# Substitutions in an antibody against replication factor A protein 3

The target is replication factor A protein 3 from Plasmodiidae: MDNMDEENNYNFHESNEVNYNEEFAQIKVGQLISEKYLADFINKDIFFIGEIMNIEGNVINVKSVNGNYVDCILKDNNFNTDSKYIGIKGIVSDDLKIIETRGIVLLQDINFEIVNDYINISMENKDSEVFIPSY

The starting design is an antibody Fv with a heavy and a light chain: VH: EVQLVQSGAEVKKPGSSVKVSCKASGYTFTRYRYSWVRQAPGQGLEWMGEIIADNGITYYAQKFQGRVTITADESTSTAYMELSSLRSEDTAVYYCARNPLTLTSGVDYWGQGTLVTVSS VL: NFMLTQPHSVSESPGKTVTISCTRSSGKIIAILLQWYQQRPGSAPTTVIYRAKKRPSGVPDRFSGSIDSSSNSASLTISGLKTEDEADYYCQSSDLRTYIRVFGGGTKLTVL

This is the structural model for those sequences.
């Protein structure tokens, strides 16, 4: 048995430690969106994937899966990376920026067409409990 | 000093094409979008389309889809708008306009306009 | 597509205040996507308000903007009117999903 199997089995998860009589544990999976949907998610938790174009302090300019540009504000004031791609767990501000709140993911080899197709399908079914995370 | 200087006035026959240039200076050309907006005599402003100079992606108003081509040449810091199959109702002043790359910003600089007259 | 509807003309005396409306026909008006442009006769337009409420550098603070979500409209307010404010005014908004931009029909401001 390989000890690496435990790490490789790190996939999807839900909190199942809170019963219904005490409090619902909310699984905070930010909706994966592209910049097309930013106005629909103002002040909501989201996940945003894009290509890093410029870094100045804690502000990064990110090219979306549609080839448009969004400014993102990170917690790290001295952010730097060699990665081309980033996933940002955050909240959409009133001025349609993404404010990181729950960390970032540095990514390699992202297929923007596949990510964009998934986003558009999930937005067409956004009222489905499968695609929309609990508030 | 930021400048957008457009090519001179043109007189065209119906059915022909026109290509208007917009030369940028005083800043880094590829850090912006370039919109084209026209205004027929006595009429309002009408958005035609735009280009993202960095990656060449274009967007067109449905009315002009298939007749308008917007391009950008980084080596000369010049945006172009070409309108084909001209008709008399295409007589207008054609403006180029600079927009920041972010989607939530409006025009920050306008060119001087180019009068295109379409007459038989 | 949506339309932006403005009154055809407005007039007011110097020193007074005028408000120009801009109503979106379909879909929700979004403040951060809304701009106002001024065009004096014979000149190219200039931006006087962006993101519904913000002034570019050099625009006097007597120009202001607002949004009314209940009427799905934006407003440009010019206080302390001056004769130099006589111009055409256009609102403009965008559709984030198609990236098209739409201008309002324009409002001719006369300062009597």
């Amino acid at each position: 048995m390989d000890n690496m199997d435990e790490e490789n089995n790190y996939n999807f998860h839900e909190s199942n430690e809170v019963n219904y009589n005490e409090e619902f544990a909310q699984i905070k999976v930010g909706q994966l969106i592209s910049e097309k949907y930013l106005a629909d998610f103002i002040n909501k938790d989201i996940f945003f994937i894009g290509e890093i174009m410029n870094i100045e302090g804690n502000v990064i300019n990110v090219k979306s899966v549609n080839g448009n540009y969004v400014d993102c504000i990170l917690k790290d004031n001295n952010f730097n990376t060699d990665s081309k791609y980033i996933g940002i767990k955050g909240i959409v501000s009133d001025d349609l920026k993404i404010i990181e709140t729950r960390g970032i993911v540095l990514l390699q080899d992202i297929n923007f067409e596949i990510v964009n197709d998934y986003i558009n399908i999930s937005m067409e079914n956004k009222d489905s409990e499968v695609f929309i995370p609990s508030y | 000093e930021v400048q957008l200087v457009q090519s001179g006035a043109e007189v065209k026959k119906p059915g022909s094409s026109v290509k208007v240039s917009c030369k940028a200076s005083g800043y880094t050309f590829t850090r912006y979008r370039y919109s084209w907006v026209r205004q027929a005599p006595g009429q309002g402003l009408e958005w035609m389309g735009e280009i993202i100079a960095d990656n060449g992606i274009t967007y067109y108003a449905q009315k002009f889809q298939g007749r308008v081509t917007i391009t950008a040449d980084e080596s000369t810091s010049t945006a172009y708008m070409e309108l084909s199959s001209l008709r008399s109702e295409d007589t207008a002043v054609y403006y180029c306009a600079r927009n920041p790359l972010t989607l939530t910003s409006g025009v920050d600089y306008w060119g001087q306009g180019t009068l295109v007259t379409v007459s038989s | 597509n949506f339309m932006l509807t403005q009154p055809h003309s407005v007039s007011e005396s110097p020193g007074k205040t005028v408000t120009i409306s801009c109503t979106r026909s379909s879909g929700k008006i979004i403040a951060i996507l809304l701009q106002w442009y001024q065009q004096r006769p014979g000149s190219a337009p200039t931006t006087v308000i962006y993101r519904a409420k913000k002034r570019p550098s050099g625009v006097p603070d007597r120009f202001s903007g607002s949004i009314d979500s209940s009427s799905n409209s934006a407003s440009l307010t010019i206080s302390g009117l001056k004769t130099e404010d006589e111009a055409d005014y256009y609102c403009q908004s965008s559709d984030l999903r198609t990236y098209i931009r739409v201008f309002g029909g324009g409002t001719k401001l006369t300062v009597l």

The site includes a target strand carrying Gly67, Asn68 and Tyr69, a helix running from Glu35 to Asp40, and a patch around Asp95 and Leu96. The heavy chain mostly faces the strand, and the light chain the helix and patch. Numbering is sequential along each chain.

Every structure and outcome here comes from computation, not measurement. Each variant is made from the best design so far, the incumbent, and compared with it.

## 1. Heavy Thr102 and light Arg97

Is binding diminished with glycine in place of heavy Thr102 and serine in place of light Arg97? Yes, predicted binding is greatly diminished.

Thr102 only grazes target Tyr69 and Asp71, whereas Arg97 rests against target Tyr37 and forms a salt bridge with Asp40. The variant cannot be placed reliably. Losing that charge pair is a plausible cause, though glycine may also loosen the heavy loop.

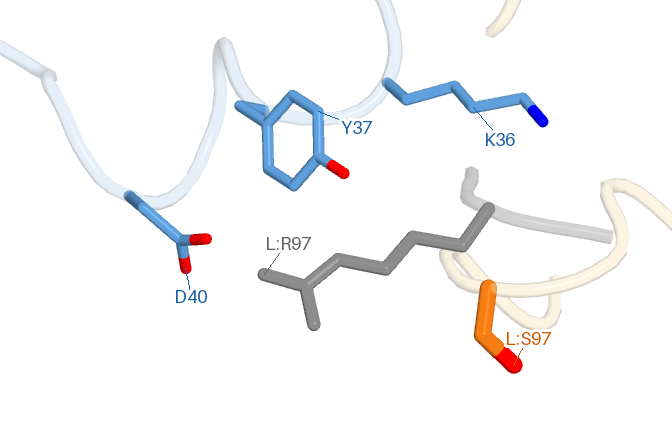
Serine (orange) in place of light Arg97 (gray), overlaid on the incumbent's pose, with target Lys36, Tyr37 and Asp40 (blue). Each close-up shows one of several predicted models, with close polar atoms joined by dashes; the text counts only contacts that most of the models share.

## 2. Heavy Arg33

Does tyrosine in place of heavy Arg33 weaken or strengthen the grip? It weakens the predicted grip.

Arg33, in CDR-H1, hydrogen-bonds to target Asn68. With tyrosine, no dependable binding geometry emerges. A rigid ring probably cannot put its hydroxyl where flexible arginine puts its donors.

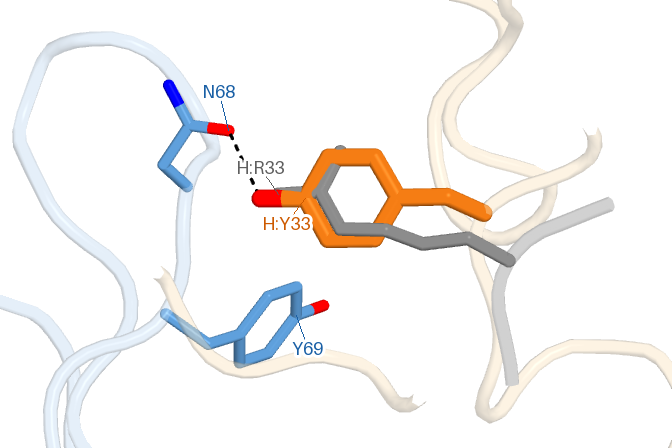
Tyrosine in place of heavy Arg33, with target Asn68 and Tyr69.

## 3. Heavy Arg33

Does histidine in place of heavy Arg33 damage binding? It does; computed binding suffers.

Histidine can donate a hydrogen bond, but it is shorter than arginine and may not reach target Asn68. The pose is uncertain, so this remains an inference.

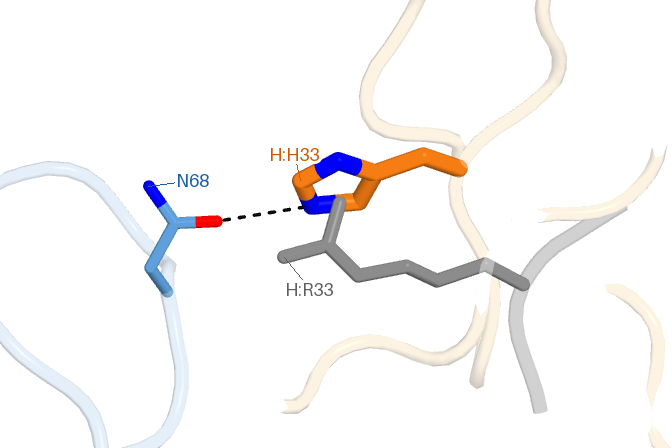
Histidine in place of heavy Arg33, with target Asn68.

## 4. Heavy Asp54 and Ile57

Is binding diminished with isoleucine in place of heavy Asp54 and glutamine in place of heavy Ile57? Yes, the predicted loss is large.

In CDR-H2, Asp54 hydrogen-bonds to target Tyr69, while Ile57 brushes target Asn66 and Gly67. An isoleucine side chain cannot supply that bond, but without a trustworthy pose or separate tests, neither substitution can take the blame.

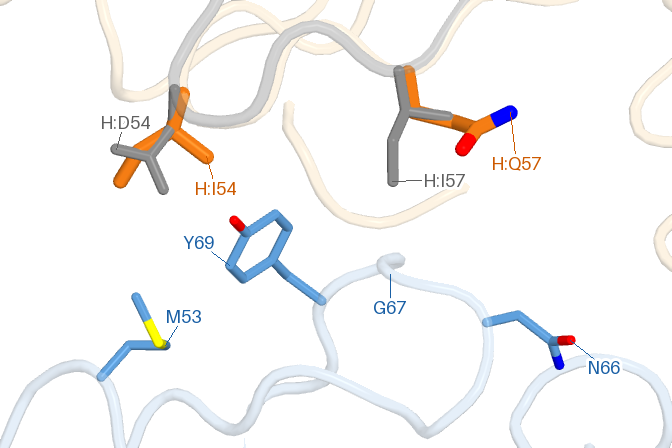
Isoleucine and glutamine in place of heavy Asp54 and Ile57, with target Met53, Asn66, Gly67 and Tyr69.

## 5. Heavy Arg33 and Asp54

Would you expect tyrosine in place of heavy Arg33, with phenylalanine in place of heavy Asp54, to weaken or strengthen the grip? The modelled grip weakens.

The polar partners of target Asn68 and Tyr69 both become aromatic, and the antibody's placement becomes doubtful. Rings might stack on Tyr69, but apparently offer too little in exchange.

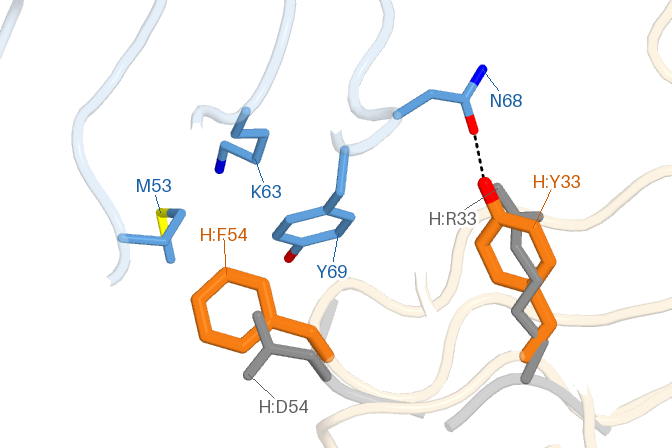
Tyrosine and phenylalanine in place of heavy Arg33 and Asp54, with target Met53, Lys63, Asn68 and Tyr69.

## 6. Heavy Arg33 and Asp54

Do histidine in place of heavy Arg33 and glycine in place of heavy Asp54 damage binding? They do; predicted binding suffers severely.

The same bonds to target Asn68 and Tyr69 are at stake, and no convincing complex results. The loss exceeds that with histidine alone, suggesting that Asp54 contributes through its bond or the loop's shape.

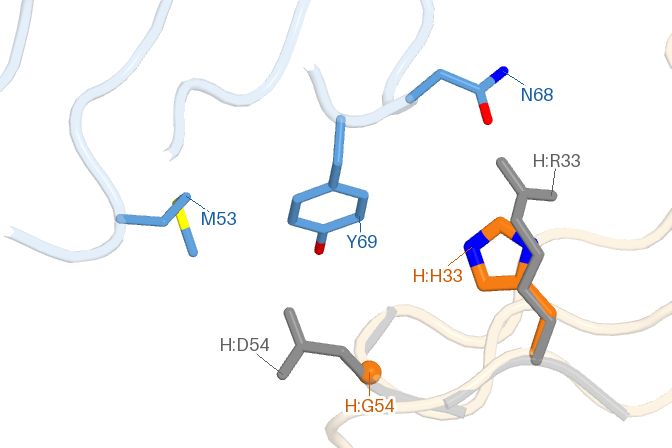
Histidine and glycine in place of heavy Arg33 and Asp54, overlaid on the incumbent's pose, with target Met53, Asn68 and Tyr69.

## 7. Heavy Asp54 and light Leu96

Is binding diminished with serine in place of heavy Asp54 and lysine in place of light Leu96? Yes, computed binding falls sharply.

Light Leu96, in CDR-L3, skims target Glu35, Lys36, Ala39 and Leu96. The new contacts are unresolved, but lysine might be repelled by target Lys36, and serine may fall short of target Tyr69.

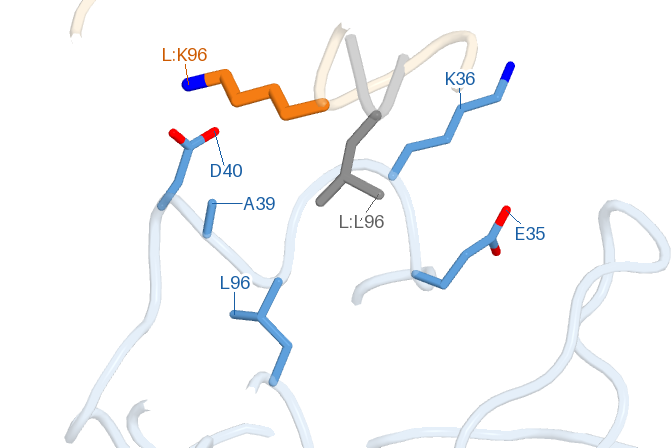
Lysine in place of light Leu96, overlaid on the incumbent's pose, with target Glu35, Lys36, Ala39, Asp40 and Leu96.

## 8. Heavy Asp54 and light Leu96

Is the grip weaker or stronger with glutamine in place of heavy Asp54 and tyrosine in place of light Leu96? It is predicted to be weaker.

Again the pose is unsettled. Glutamine, longer than aspartate and uncharged, may meet target Tyr69 poorly, while tyrosine could crowd the target helix.

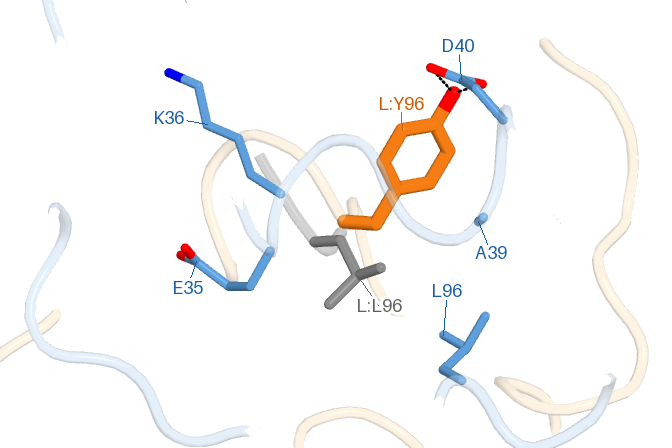
Tyrosine in place of light Leu96, with target Glu35, Lys36, Ala39, Asp40 and Leu96.

## 9. Heavy Arg33 and Asn55

Do leucine in place of heavy Arg33 and methionine in place of heavy Asn55 damage binding? They do; modelled binding suffers.

Arg33 bonds to target Asn68, and Asn55 to the backbone of target Gly67. Neither hydrophobic side chain can donate a hydrogen bond, which may be why no clear binding mode appears.

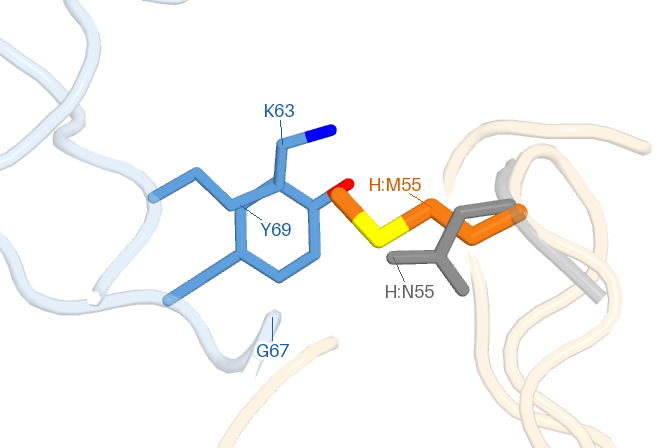
Methionine in place of heavy Asn55, overlaid on the incumbent's pose, with target Lys63, Gly67 and Tyr69.

## 10. Heavy Ile52 and Thr102

Is binding diminished with asparagine in place of heavy Ile52 and glycine in place of heavy Thr102? No, predicted binding is about the same, and the incumbent stays.

Ile52 lightly contacts target Gly67, Asn68 and Tyr69; asparagine hydrogen-bonds to the Gly67 backbone. Glycine still grazes Tyr69. Heavy Leu103 gains packing against target Val70, and light Ile30 against target Ala39. However, heavy Tyr59 loses its bond to target Asn68, and heavy Thr104 its packing against target Leu96, so the changes seem to cancel. Glycine's tolerance here casts suspicion on losing light Arg97 in the first variant.

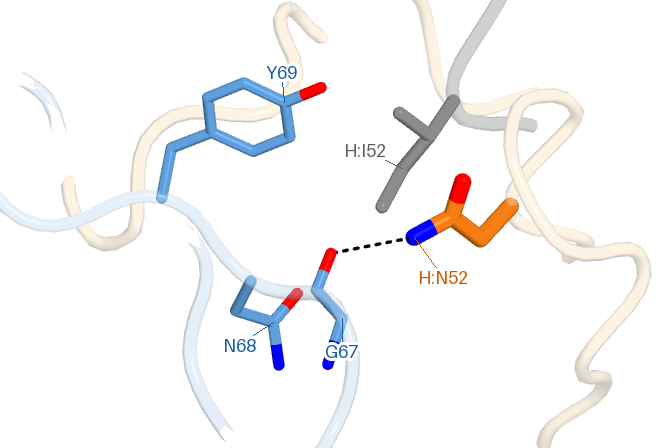
Asparagine in place of heavy Ile52, with target Gly67, Asn68 and Tyr69.

## 11. Heavy Ile52

Does phenylalanine in place of heavy Ile52 weaken or strengthen the grip? It greatly weakens the predicted grip.

Isoleucine and asparagine both fit beside the target strand, whereas phenylalanine yields no credible pose. The space is probably too tight for a ring.

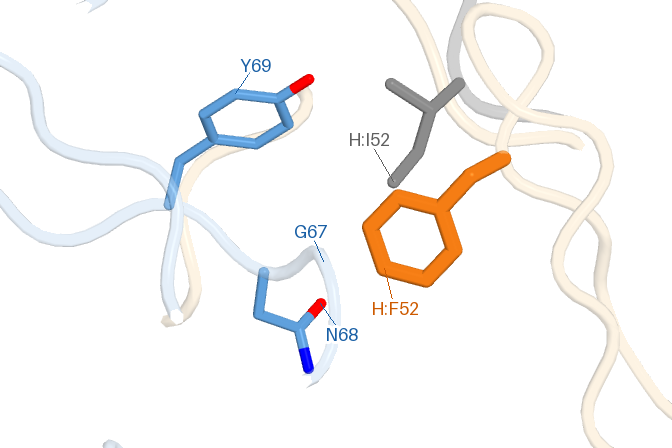
Phenylalanine in place of heavy Ile52, with target Gly67, Asn68 and Tyr69.

## 12. Heavy Val107

Does isoleucine in place of heavy Val107 damage binding? It doesn't; computed binding holds steady, and the incumbent stays.

Neither residue keeps contact with the target from this CDR-H3 position, so the extra carbon presumably matters little.

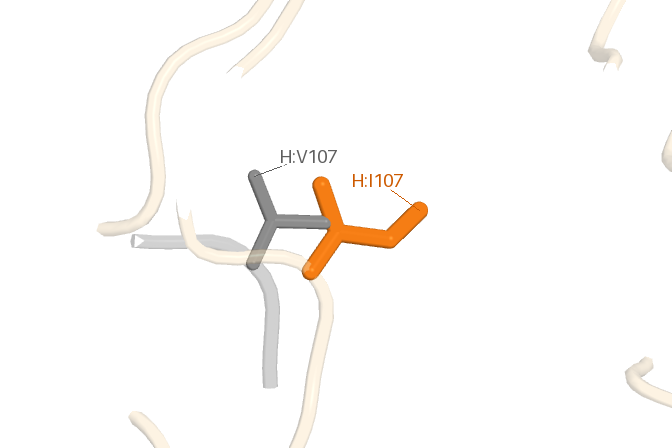
Isoleucine in place of heavy Val107, with no target residue close enough to draw.

## 13. Heavy Leu103 and light Thr98

Is binding diminished with valine in place of heavy Leu103 and leucine in place of light Thr98? No; predicted binding is enhanced, and this variant becomes the incumbent.

Valine keeps leucine's packing against target Glu35 and Asn68 and adds a backbone-to-backbone hydrogen bond with Tyr69. Beta-branched residues favor extended backbones, which may help CDR-H3 pair with the strand. Light position 98 has no lasting target contact before or after. Elsewhere, light Leu33 settles against target Leu96, while light Tyr99 loses its bond and packing with target Asn68. Because the substitutions arrive together, the credit cannot be divided.

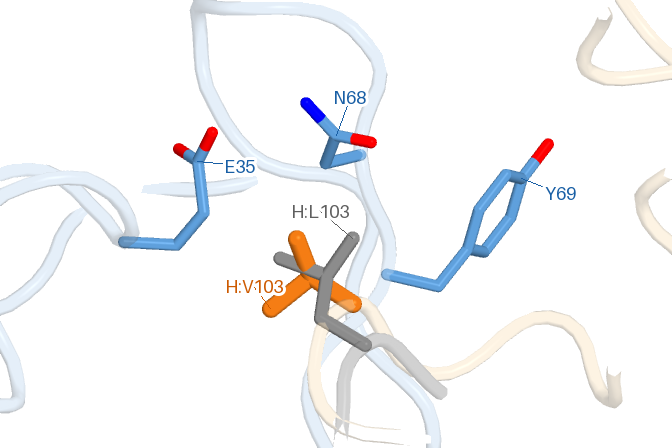
Valine in place of heavy Leu103, with target Glu35, Asn68 and Tyr69.

## 14. Heavy Asn99

Would you say isoleucine in place of heavy Asn99 weakens or strengthens the grip? It strengthens the modelled grip and is carried forward.

Neither residue steadily touches the target, and heavy Asp54, Asn55 and Tyr59 lose their hydrogen bonds to the strand. The contacts do not explain the gain. Perhaps isoleucine supports CDR-H3 from within.

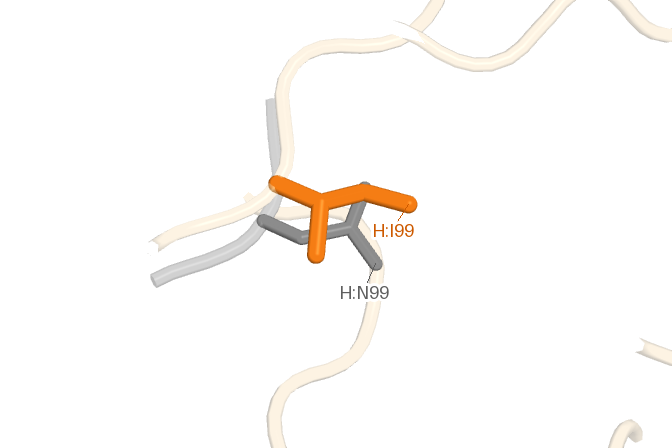
Isoleucine in place of heavy Asn99, with no target residue close enough to draw.

## 15. Light Ile32

Does alanine in place of light Ile32 damage binding? It doesn't; predicted binding improves, and alanine joins the incumbent.

Both residues lie against target Asp95 and Leu96 from CDR-L1. Heavy Asp54 regains its bond to target Tyr69 while giving up a salt bridge to Lys63. Heavy Asn55 again bonds to the backbone of target Gly67, and heavy Ile57 now packs against that glycine. The smaller side chain may let the whole antibody seat better.

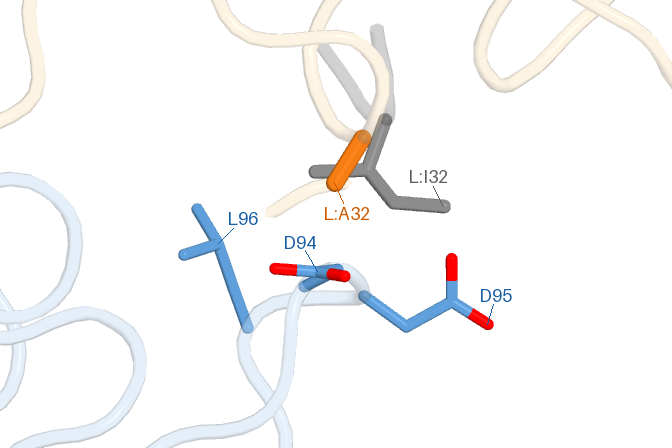
Alanine in place of light Ile32, with target Asp94, Asp95 and Leu96.

## 16. Heavy Tyr59

Is binding diminished with threonine in place of heavy Tyr59? No, computed binding is essentially unchanged, and the incumbent stays.

Threonine loses tyrosine's hydrogen bond to target Asn68, and heavy Asn55 and Ile57 lose their hold on target Gly67. Heavy Asp54 trades target Tyr69 for a salt bridge with Lys63, while heavy Leu101 gains a backbone-to-backbone bond with Tyr69. This rearrangement appears to compensate.

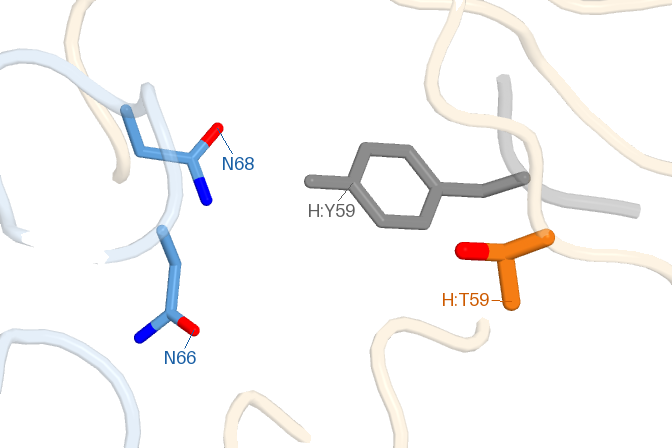
Threonine in place of heavy Tyr59, with target Asn66 and Asn68.

## 17. Heavy Ile57 and light Arg97

Do methionine in place of heavy Ile57 and lysine in place of light Arg97 weaken or strengthen the grip? Neither; the predicted grip is much the same, and the incumbent stays.

Methionine extends the packing from target Gly67 to Asn66. Lysine keeps the contact with target Tyr37 and the salt bridge to Asp40, adds packing against Lys36, and lacks arginine's bridge to Asp127. Retaining a positive charge may be what counts.

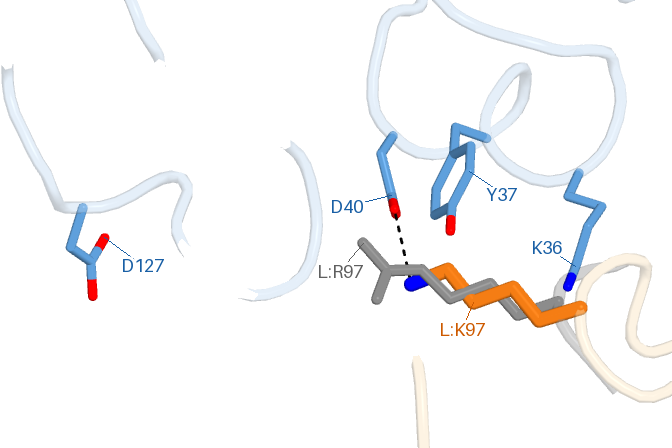
Lysine in place of light Arg97, with target Lys36, Tyr37, Asp40 and Asp127.

## What does this target want?

The best design overall is variant 15: VH: EVQLVQSGAEVKKPGSSVKVSCKASGYTFTRYRYSWVRQAPGQGLEWMGEIIADNGITYYAQKFQGRVTITADESTSTAYMELSSLRSEDTAVYYCARIPLTVTSGVDYWGQGTLVTVSS VL: NFMLTQPHSVSESPGKTVTISCTRSSGKIIAALLQWYQQRPGSAPTTVIYRAKKRPSGVPDRFSGSIDSSSNSASLTISGLKTEDEADYYCQSSDLRLYIRVFGGGTKLTVL

It carries valine in place of heavy Leu103, isoleucine in place of heavy Asn99, leucine in place of light Thr98 and alanine in place of light Ile32. Its predicted binding is far better than the starting design's, and its interface is modelled with confidence.

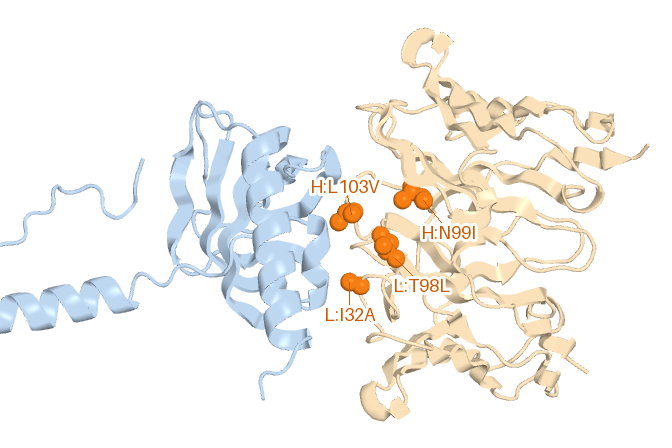
The final complex, with the target pale blue, the antibody pale orange and side chains that differ from the start as orange spheres.

Along the target strand, the predictions favor polar partners: heavy Arg33 for Asn68 and, on evidence from paired substitutions only, heavy Asp54 for Tyr69 and heavy Asn55 for Gly67. Heavy Leu101 and Val103 supply hydrophobic packing, with Val103 also pairing through its backbone. The bond from heavy Tyr59 appears dispensable.

At the target helix, they favor a long, positive side chain at light position 97 facing Asp40, with light Ile30, Leu96 and Tyr99 packing alongside. At target Asp95 and Leu96, they favor a small residue at light position 32, accompanied by a salt bridge from light Lys54 and packing from light Leu33 and heavy Thr104. Away from direct contact, they prefer isoleucine to asparagine at heavy position 99.

The predictions argue against a bulky ring at heavy position 52, tyrosine or histidine at heavy position 33, and combinations that remove heavy Asp54 or the charge at light position 97.